# Design review: a nanobody against a RelE/ParE family toxin

## The starting interface

The target was a type II toxin-antitoxin system RelE/ParE family toxin from Hyphomicrobiales, possibly a single domain of that protein. The binder was a 118-residue nanobody, numbered here sequentially rather than by an antibody scheme.

Target sequence: MATEVVWSRLARTDLIDIYVNVGSHNPGAAERLYDRLEERAAQLALQPRMGPRRPDIRPSTRVLVEAPFLILYETIPDSDEEPVDEVEIIRVLDGRRDLTAFLDAVENPADG

Starting nanobody: QVQLQESGGGLVQAGGSLRLSCAGSGRSISTFFMAWFRQAPGKEREFVSSINAAGTRTVYRDSVKGRFTIARDNAANAVYLQMNSLKPEDTAVYYCAAVEKTTLKAYWGQGTQVTVSS

This is the structural model for those sequences.
Amino acid sequence: MATEVVWSRLARTDLIDIYVNVGSHNPGAAERLYDRLEERAAQLALQPRMGPRRPDIRPSTRVLVEAPFLILYETIPDSDEEPVDEVEIIRVLDGRRDLTAFLDAVENPADG
Amino acid sequence: QVQLQESGGGLVQAGGSLRLSCAGSGRSISTFFMAWFRQAPGKEREFVSSINAAGTRTVYRDSVKGRFTIARDNAANAVYLQMNSLKPEDTAVYYCAAVEKTTLKAYWGQGTQVTVSS
């Protein structure tokens, strides 16, 4: 059973930005971080549904944590029981900065 | 292309031990993320343990933590799962899995049966 894992264009950009920002101060730390994120993606190839759903972000979104980063992804099909053909990694966000913006938008909607 | 073959399964009494082996062939698995999964009849396949390519980070399912130990031996092109204090609920077919880090391509073994009798 083969699930394909793909990085979206935005997620690839996120990775590059993270690598450049961390690496400008500590190249070794950037390499270790990249390895950790790759390991989490490898886990998704084996367990596509391991990240819990985050309907507070989007109904289709699942999140896998690799602190301080969040890996936002979706499965195709988006179901709890069918075999997963593909995992698309949508974003890799710094939870200290970017999660606050997501949670603020979701938890404090303009009365919607 | 890599082929994975599990071995070391069998029948054991509760409280006993088994050591599972996963031999890679065709390519070195030294740069692969390696994992063990298991599937009992009528149940979904579930994660048991994983080890990263460098061997510096291991993860265990809570129900096996402290009883099972994953290890890799890159010289032997193999990964092992030492299973101690076995319980009947550990009865399952155990699968080795490997993921190549750059392609995220997954490879699965054929499985080895572990049966723990009470």

All structures and changes in binding described here were computed, and none was checked by experiment.

The nanobody sat mainly on a target helix spanning Tyr34 to Leu46. Its Phe33, Phe37, Ala97, Val99 and Trp108 surrounded the target's Leu46, while its Phe37 and Phe47 met the adjoining Gln47. From CDR2, Asn52 and Arg57 engaged the target's Glu39. From CDR3, Leu104 reached between the helix and the strand carrying the target's Val5 and Trp7. Each variant was made from, and compared with, the best design up to that point, called the parent.

## The Leu46 patch and CDR1

The first edit, p.Ala97Tyr, replaced a small CDR3 residue resting against the target's Leu46. The variant ranked far lower than the parent. It could not be placed reliably on the target, probably because a tyrosine ring needs much more room than this patch offered.

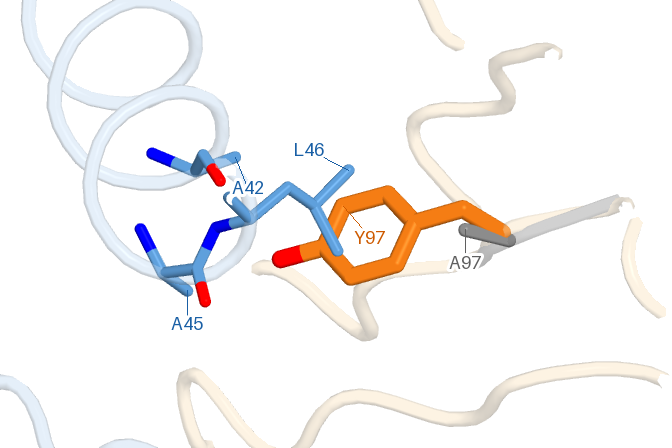
The p.Ala97Tyr variant overlaid on the parent's pose near Ala42, Ala45 and Leu46, with the old side chain in gray, the new one in orange and target residues in blue. Here and below, any dashes link polar atoms that lie close in one sampled model; the text counts only contacts that most of the models share.

One variant combined p.Phe32Met, p.Phe33Leu and p.Lys101Arg. Phe32 had no consistent target contact, Phe33 lay across the target's Glu39, Ala42, Gln43 and Leu46, and Lys101 grazed its Asp35 and Glu38. Predicted affinity was much lower, and no dependable binding mode emerged. Losing the broad Phe33 ring may have contributed, but the edits could not be separated.

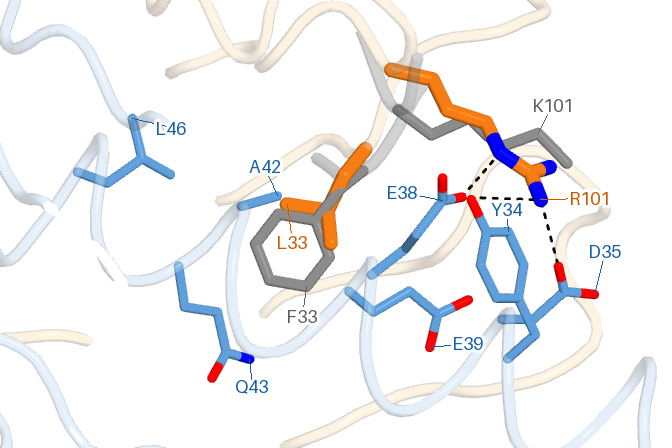
The p.Phe33Leu and p.Lys101Arg edits with target residues including Asp35, Glu38, Glu39 and Leu46.

## CDR3 between helix and strand

In p.Thr102Tyr, an aromatic residue replaced a CDR3 threonine that had no steady contact with the target. This variant outperformed the parent in silico by a wide margin and took its place. Tyr102 formed a hydrogen bond through its backbone to the target's Glu38. Since threonine has the same backbone groups, the ring may have helped by settling the loop into a suitable position.

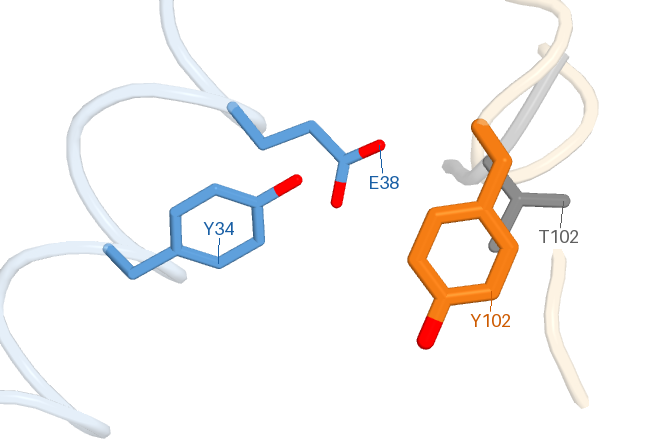
The p.Thr102Tyr edit beside target Tyr34 and Glu38.

The edits p.Phe33Arg, p.Arg57Lys and p.Leu104His were made together. Phe33 covered the middle of the target helix, Arg57 formed a salt bridge with Glu39 while lying against the like-charged Arg36, and Leu104 contacted Val5 and Ala42. The result was a far poorer predicted binder, with an uncertain placement. Putting polar groups at two hydrophobic contacts was a plausible cause, though no single edit could be blamed.

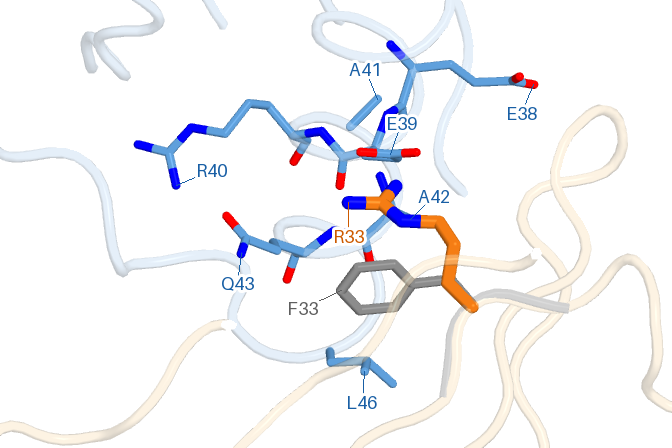
The p.Phe33Arg edit, overlaid on the parent's pose, with the target helix from Glu38 to Leu46.

With p.Leu104Val, the side chain touching the target's Val5 and Ala42 became shorter but stayed hydrophobic. The edit was predicted to destabilize the complex strongly. Valine kept the Val5 contact but met Ala41 in place of Ala42. Hydrophobicity alone was apparently insufficient, and leucine's reach probably filled the space between strand and helix better.

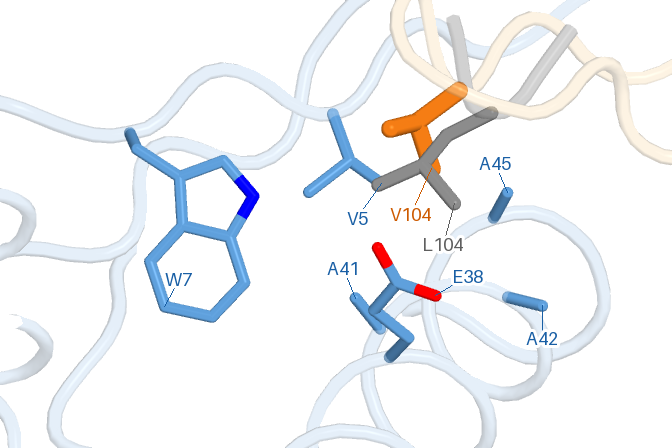
The p.Leu104Val edit among target Val5, Trp7, Ala41 and Ala42.

## CDR1 and CDR2 along the helix

The CDR2 edit p.Val59Pro changed a residue that only brushed the target's Gln43. The variant ranked about level with the parent, which was retained. Proline made no consistent target contact, suggesting that the faint valine contact had contributed little.

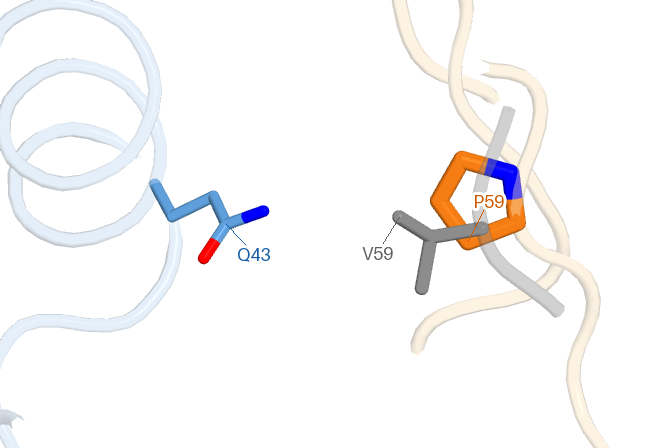
The p.Val59Pro edit near target Gln43.

Next, p.Phe33Leu was tried alone, removing the ring that spanned the target's Glu39, Ala42, Gln43 and Leu46. Predicted affinity was lower. Leucine kept only the Glu39 contact, and a new salt bridge from the binder's Lys101 to the target's Asp35 did not make up the difference. A flat aromatic face seemed to cover successive helical turns better than a branched aliphatic chain.

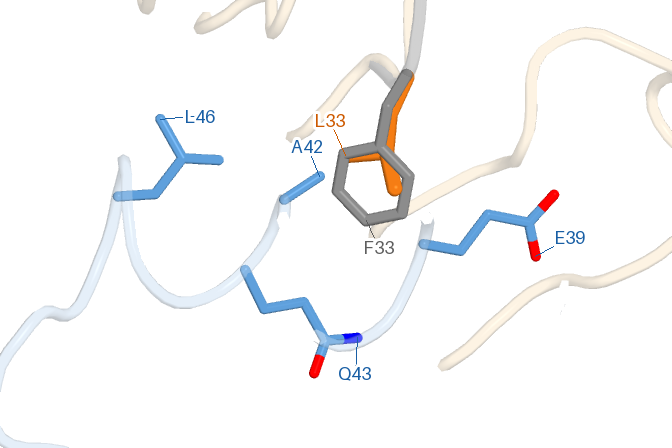
The p.Phe33Leu edit against target Glu39, Ala42, Gln43 and Leu46.

Asn52 lay against the target's Glu39 and hydrogen-bonded to it; p.Asn52Thr exchanged its amide for a hydroxyl. The variant badly underperformed in silico. Threonine still touched Glu39 but lost the hydrogen bond, and the binder's Leu104 lost contact with the target's Ala42. The shorter side chain probably could not bring its donor to the carboxylate.

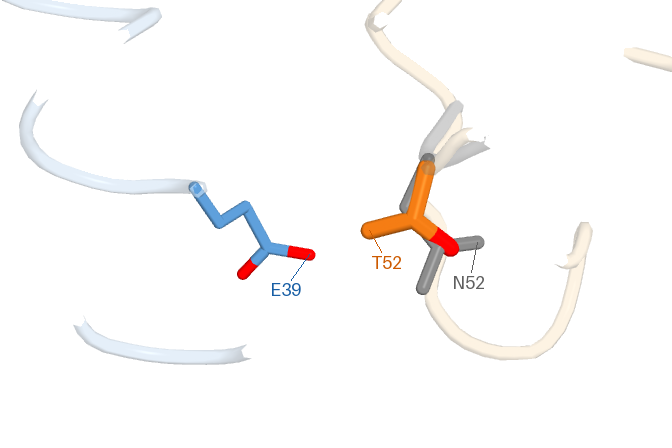
The p.Asn52Thr edit beside target Glu39.

The edit p.Ser50Gly removed a CDR2 side chain in marginal contact with the target's Gln43. It ranked far lower, and the complex could not be modelled with confidence. So slight a contact did not explain the loss, although glycine's flexibility may have loosened the base of CDR2.

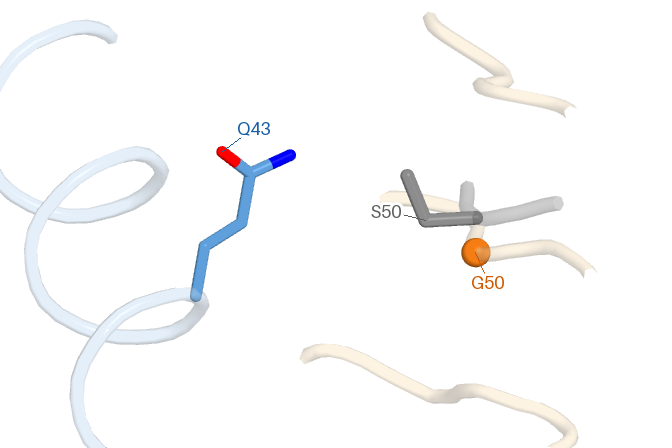
The p.Ser50Gly edit near target Gln43.

Another combination joined p.Phe33Leu, p.Arg57Lys and p.Ala106Pro. Phe33 covered the target helix, Arg57 paired with Glu39 beside Arg36, and Ala106 lightly touched Ala2, Ala45 and Leu46. This was a much poorer predicted binder, with no reliable orientation on the target. Leu33 alone had cost less, so the lysine, the backbone-restricting proline or their combination probably added to the damage.

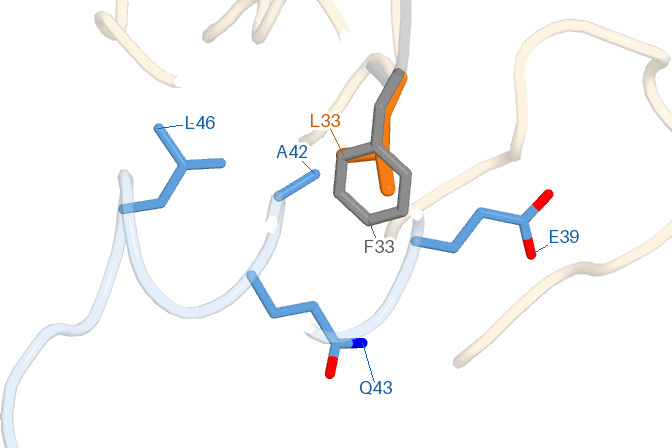
The p.Phe33Leu edit, overlaid on the parent's pose, with target Glu39, Ala42, Gln43 and Leu46.

## Around Glu38, Gln43 and the interface rim

In p.Lys101Asn, a short neutral residue replaced a lysine that skimmed the target's Glu38. The variant ranked lower. Asparagine still grazed Glu38, while the binder's Arg57 lost its packing against the target's Arg36. Even without a steady salt bridge, a positive charge near this acidic stretch had probably been useful.

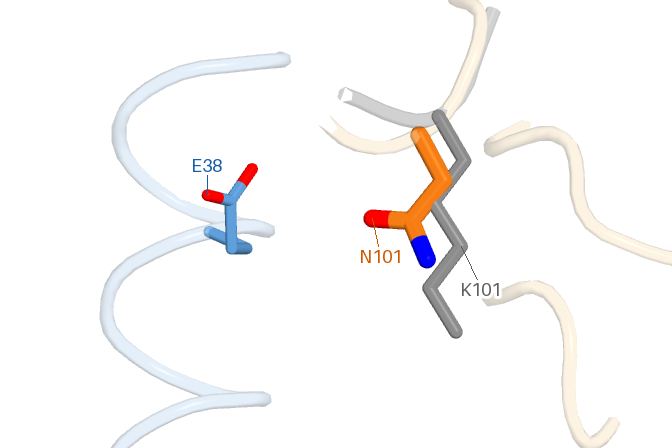
The p.Lys101Asn edit near target Glu38.

Position 50 was changed again with p.Ser50Asp, placing a carboxylate where serine had just reached the target's Gln43. The edit was predicted to stabilize the complex, and this variant became the parent, carrying Asp50 and Tyr102. Aspartate hydrogen-bonded to Gln43. Its slightly greater reach and ability to accept a bond from the glutamine amide likely accounted for the gain.

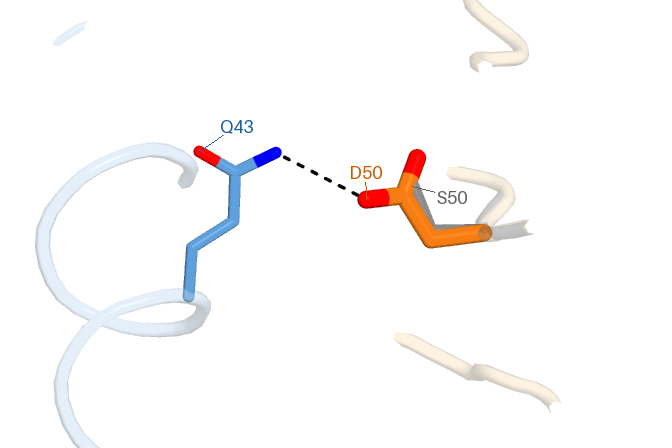
The p.Ser50Asp edit beside target Gln43.

The edit p.Ala106Ser added a hydroxyl to a CDR3 residue in light contact with the target's Ala45 and Leu46. Predicted affinity was essentially unchanged, and the edit was not adopted. Serine also brushed the target's Ala2 and Thr3, but these contacts were apparently too faint to matter.

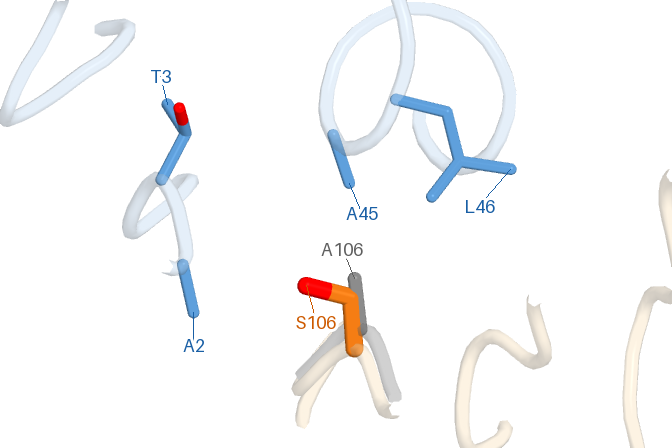
The p.Ala106Ser edit among target Ala2, Thr3, Ala45 and Leu46.

In this parent, Arg57 formed salt bridges with the target's Glu39 and with Glu66 on a nearby strand. Replacing it through p.Arg57Tyr gave a variant that underperformed in silico. Tyrosine lay against the target's Arg36, but the salt bridges were gone. Pairing with the glutamates appeared to be worth more than that ring contact.

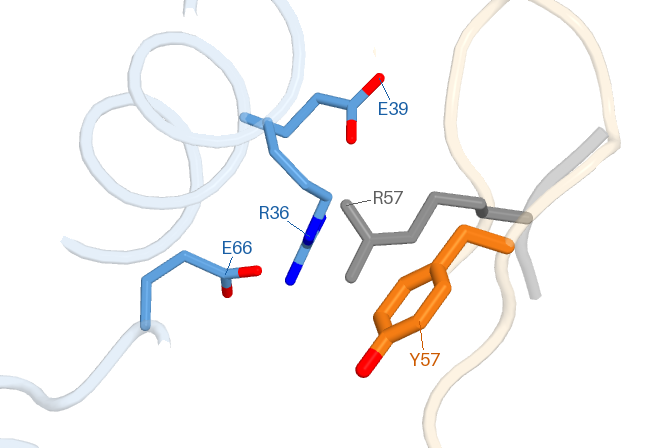
The p.Arg57Tyr edit with target Arg36, Glu39 and Glu66.

## The N-terminal strand and the helix face

The edit p.Thr103Tyr enlarged a CDR3 residue that made glancing contact with the target's Val5. Predicted affinity was far lower. Tyrosine merely brushed Glu4, although the binder's Leu104 and Ala106 gained backbone hydrogen bonds to the target's Val5 and Thr3, respectively, and Ala106 settled against Ala45. These contacts did not explain the outcome, a reminder that added hydrogen bonds need not improve a design.

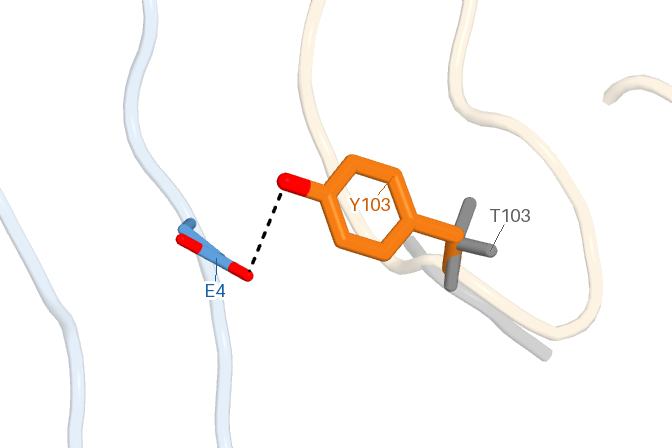
The p.Thr103Tyr edit near target Glu4.

The edits p.Ala35Leu, p.Asp50Glu and p.Arg57Val came together. The binder's Ala35 sat at the edge of the target's Leu46, Asp50 hydrogen-bonded to Gln43, and Arg57 bridged Glu39 and Glu66. The set was predicted to destabilize the complex severely, and no trustworthy pose was obtained. Crowding near Leu46, an overlong acid and the lost positive charge were all possible causes.

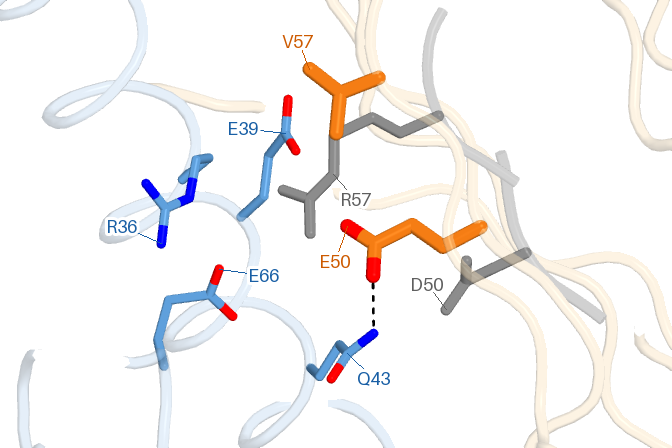
The p.Asp50Glu and p.Arg57Val edits with target Arg36, Glu39, Gln43 and Glu66.

Within CDR3, p.Lys101Arg, p.Thr103Ser and p.Ala106Ser were combined. The original residues touched the target only lightly: Lys101 at Glu38, Thr103 at Val5, and Ala106 at Ala45 and Leu46. The variant was a better predicted binder and became the parent with all three edits. Arg101 formed salt bridges with the target's Asp35 and Glu38, while Ser103 and Ser106 remained in light contact. The binder's Tyr102 now rested against the target's Tyr34, and its Leu104 against Trp7.

Ser106 alone had been neutral, pointing toward the other edits or the combination. The new salt bridges were a plausible source of the gain, but Arg101 was never tested alone and had also appeared in the much lower-ranking variant with Met32 and Leu33.

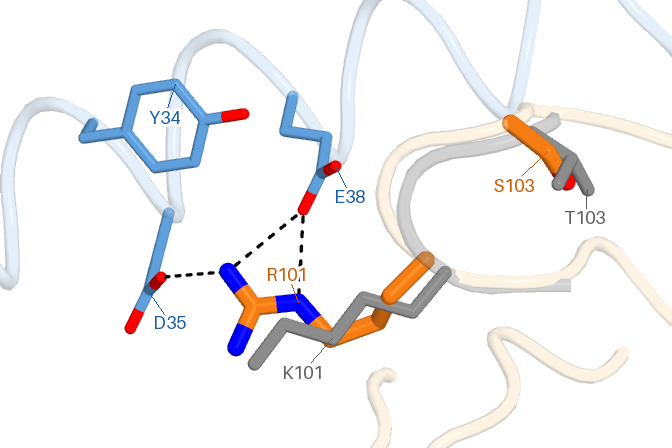
The p.Lys101Arg and p.Thr103Ser edits with target Tyr34, Asp35 and Glu38.

In p.Ala35Met, a long side chain replaced the binder's alanine bordering the target's Leu46. The variant ranked far lower and had no well-defined position on the target. As with the earlier set containing Leu35, extra bulk probably crowded the residues around Leu46.

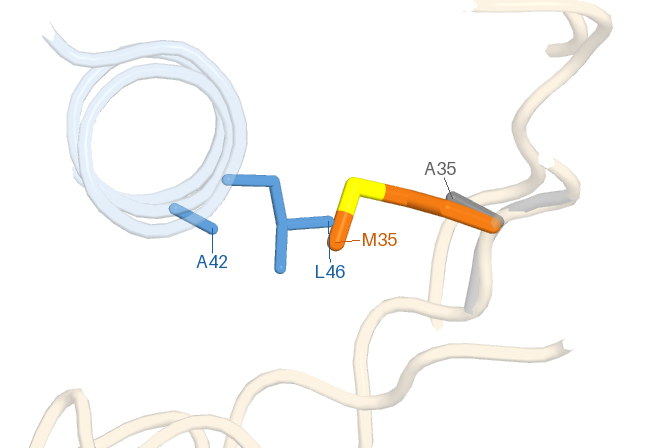
The p.Ala35Met edit, overlaid on the parent's pose, near target Ala42 and Leu46.

## What this target wants from a binder

The best design carried p.Ser50Asp, p.Lys101Arg, p.Thr102Tyr, p.Thr103Ser and p.Ala106Ser. It ranked far higher than the starting nanobody, and its interface was predicted with confidence.

Final nanobody: QVQLQESGGGLVQAGGSLRLSCAGSGRSISTFFMAWFRQAPGKEREFVSDINAAGTRTVYRDSVKGRFTIARDNAANAVYLQMNSLKPEDTAVYYCAAVERYSLKSYWGQGTQVTVSS

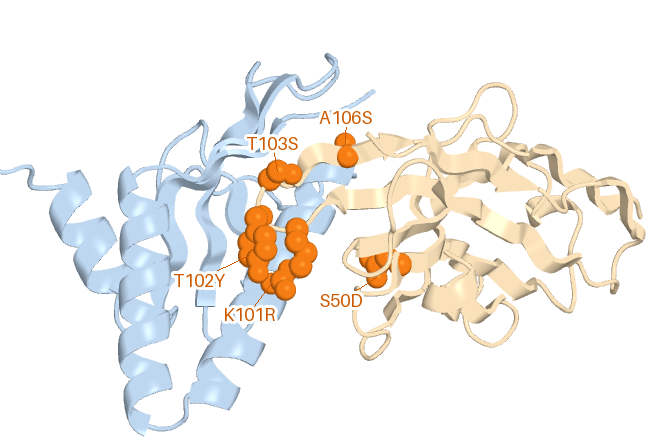
The whole final complex, with the target in pale blue, the binder in pale orange and side chains that differ from the start as orange spheres.

The predictions favored a closely fitted hydrophobic centre over the target's Ala42, Ala45 and Leu46. On the binder, that meant an aromatic Phe33, small alanines at 35 and 97, and Leu104 reaching to the target's Val5 and Trp7. The binder's Phe37, Phe47, Val99 and Trp108 completed this surface but were never varied.

Around that centre, the predictions favored polar partners of suitable length and charge: Asp50 for the target's Gln43, Asn52 for Glu39, and Arg57 for Glu39 and Glu66. A positive residue at binder position 101 suited the target's Asp35 and Glu38. Tyr102, which gave the largest step forward, ended up along the target's Tyr34 with its backbone bonded to Glu38.

Binder positions 59 and 106 tolerated proline and serine, respectively. The changes the predictions argued against were added bulk at 35, 97 or 103, smaller side chains at 33 or 104, glycine at 50, loss of the hydrogen bond at 52, and removal of the positive charge at 57 or 101.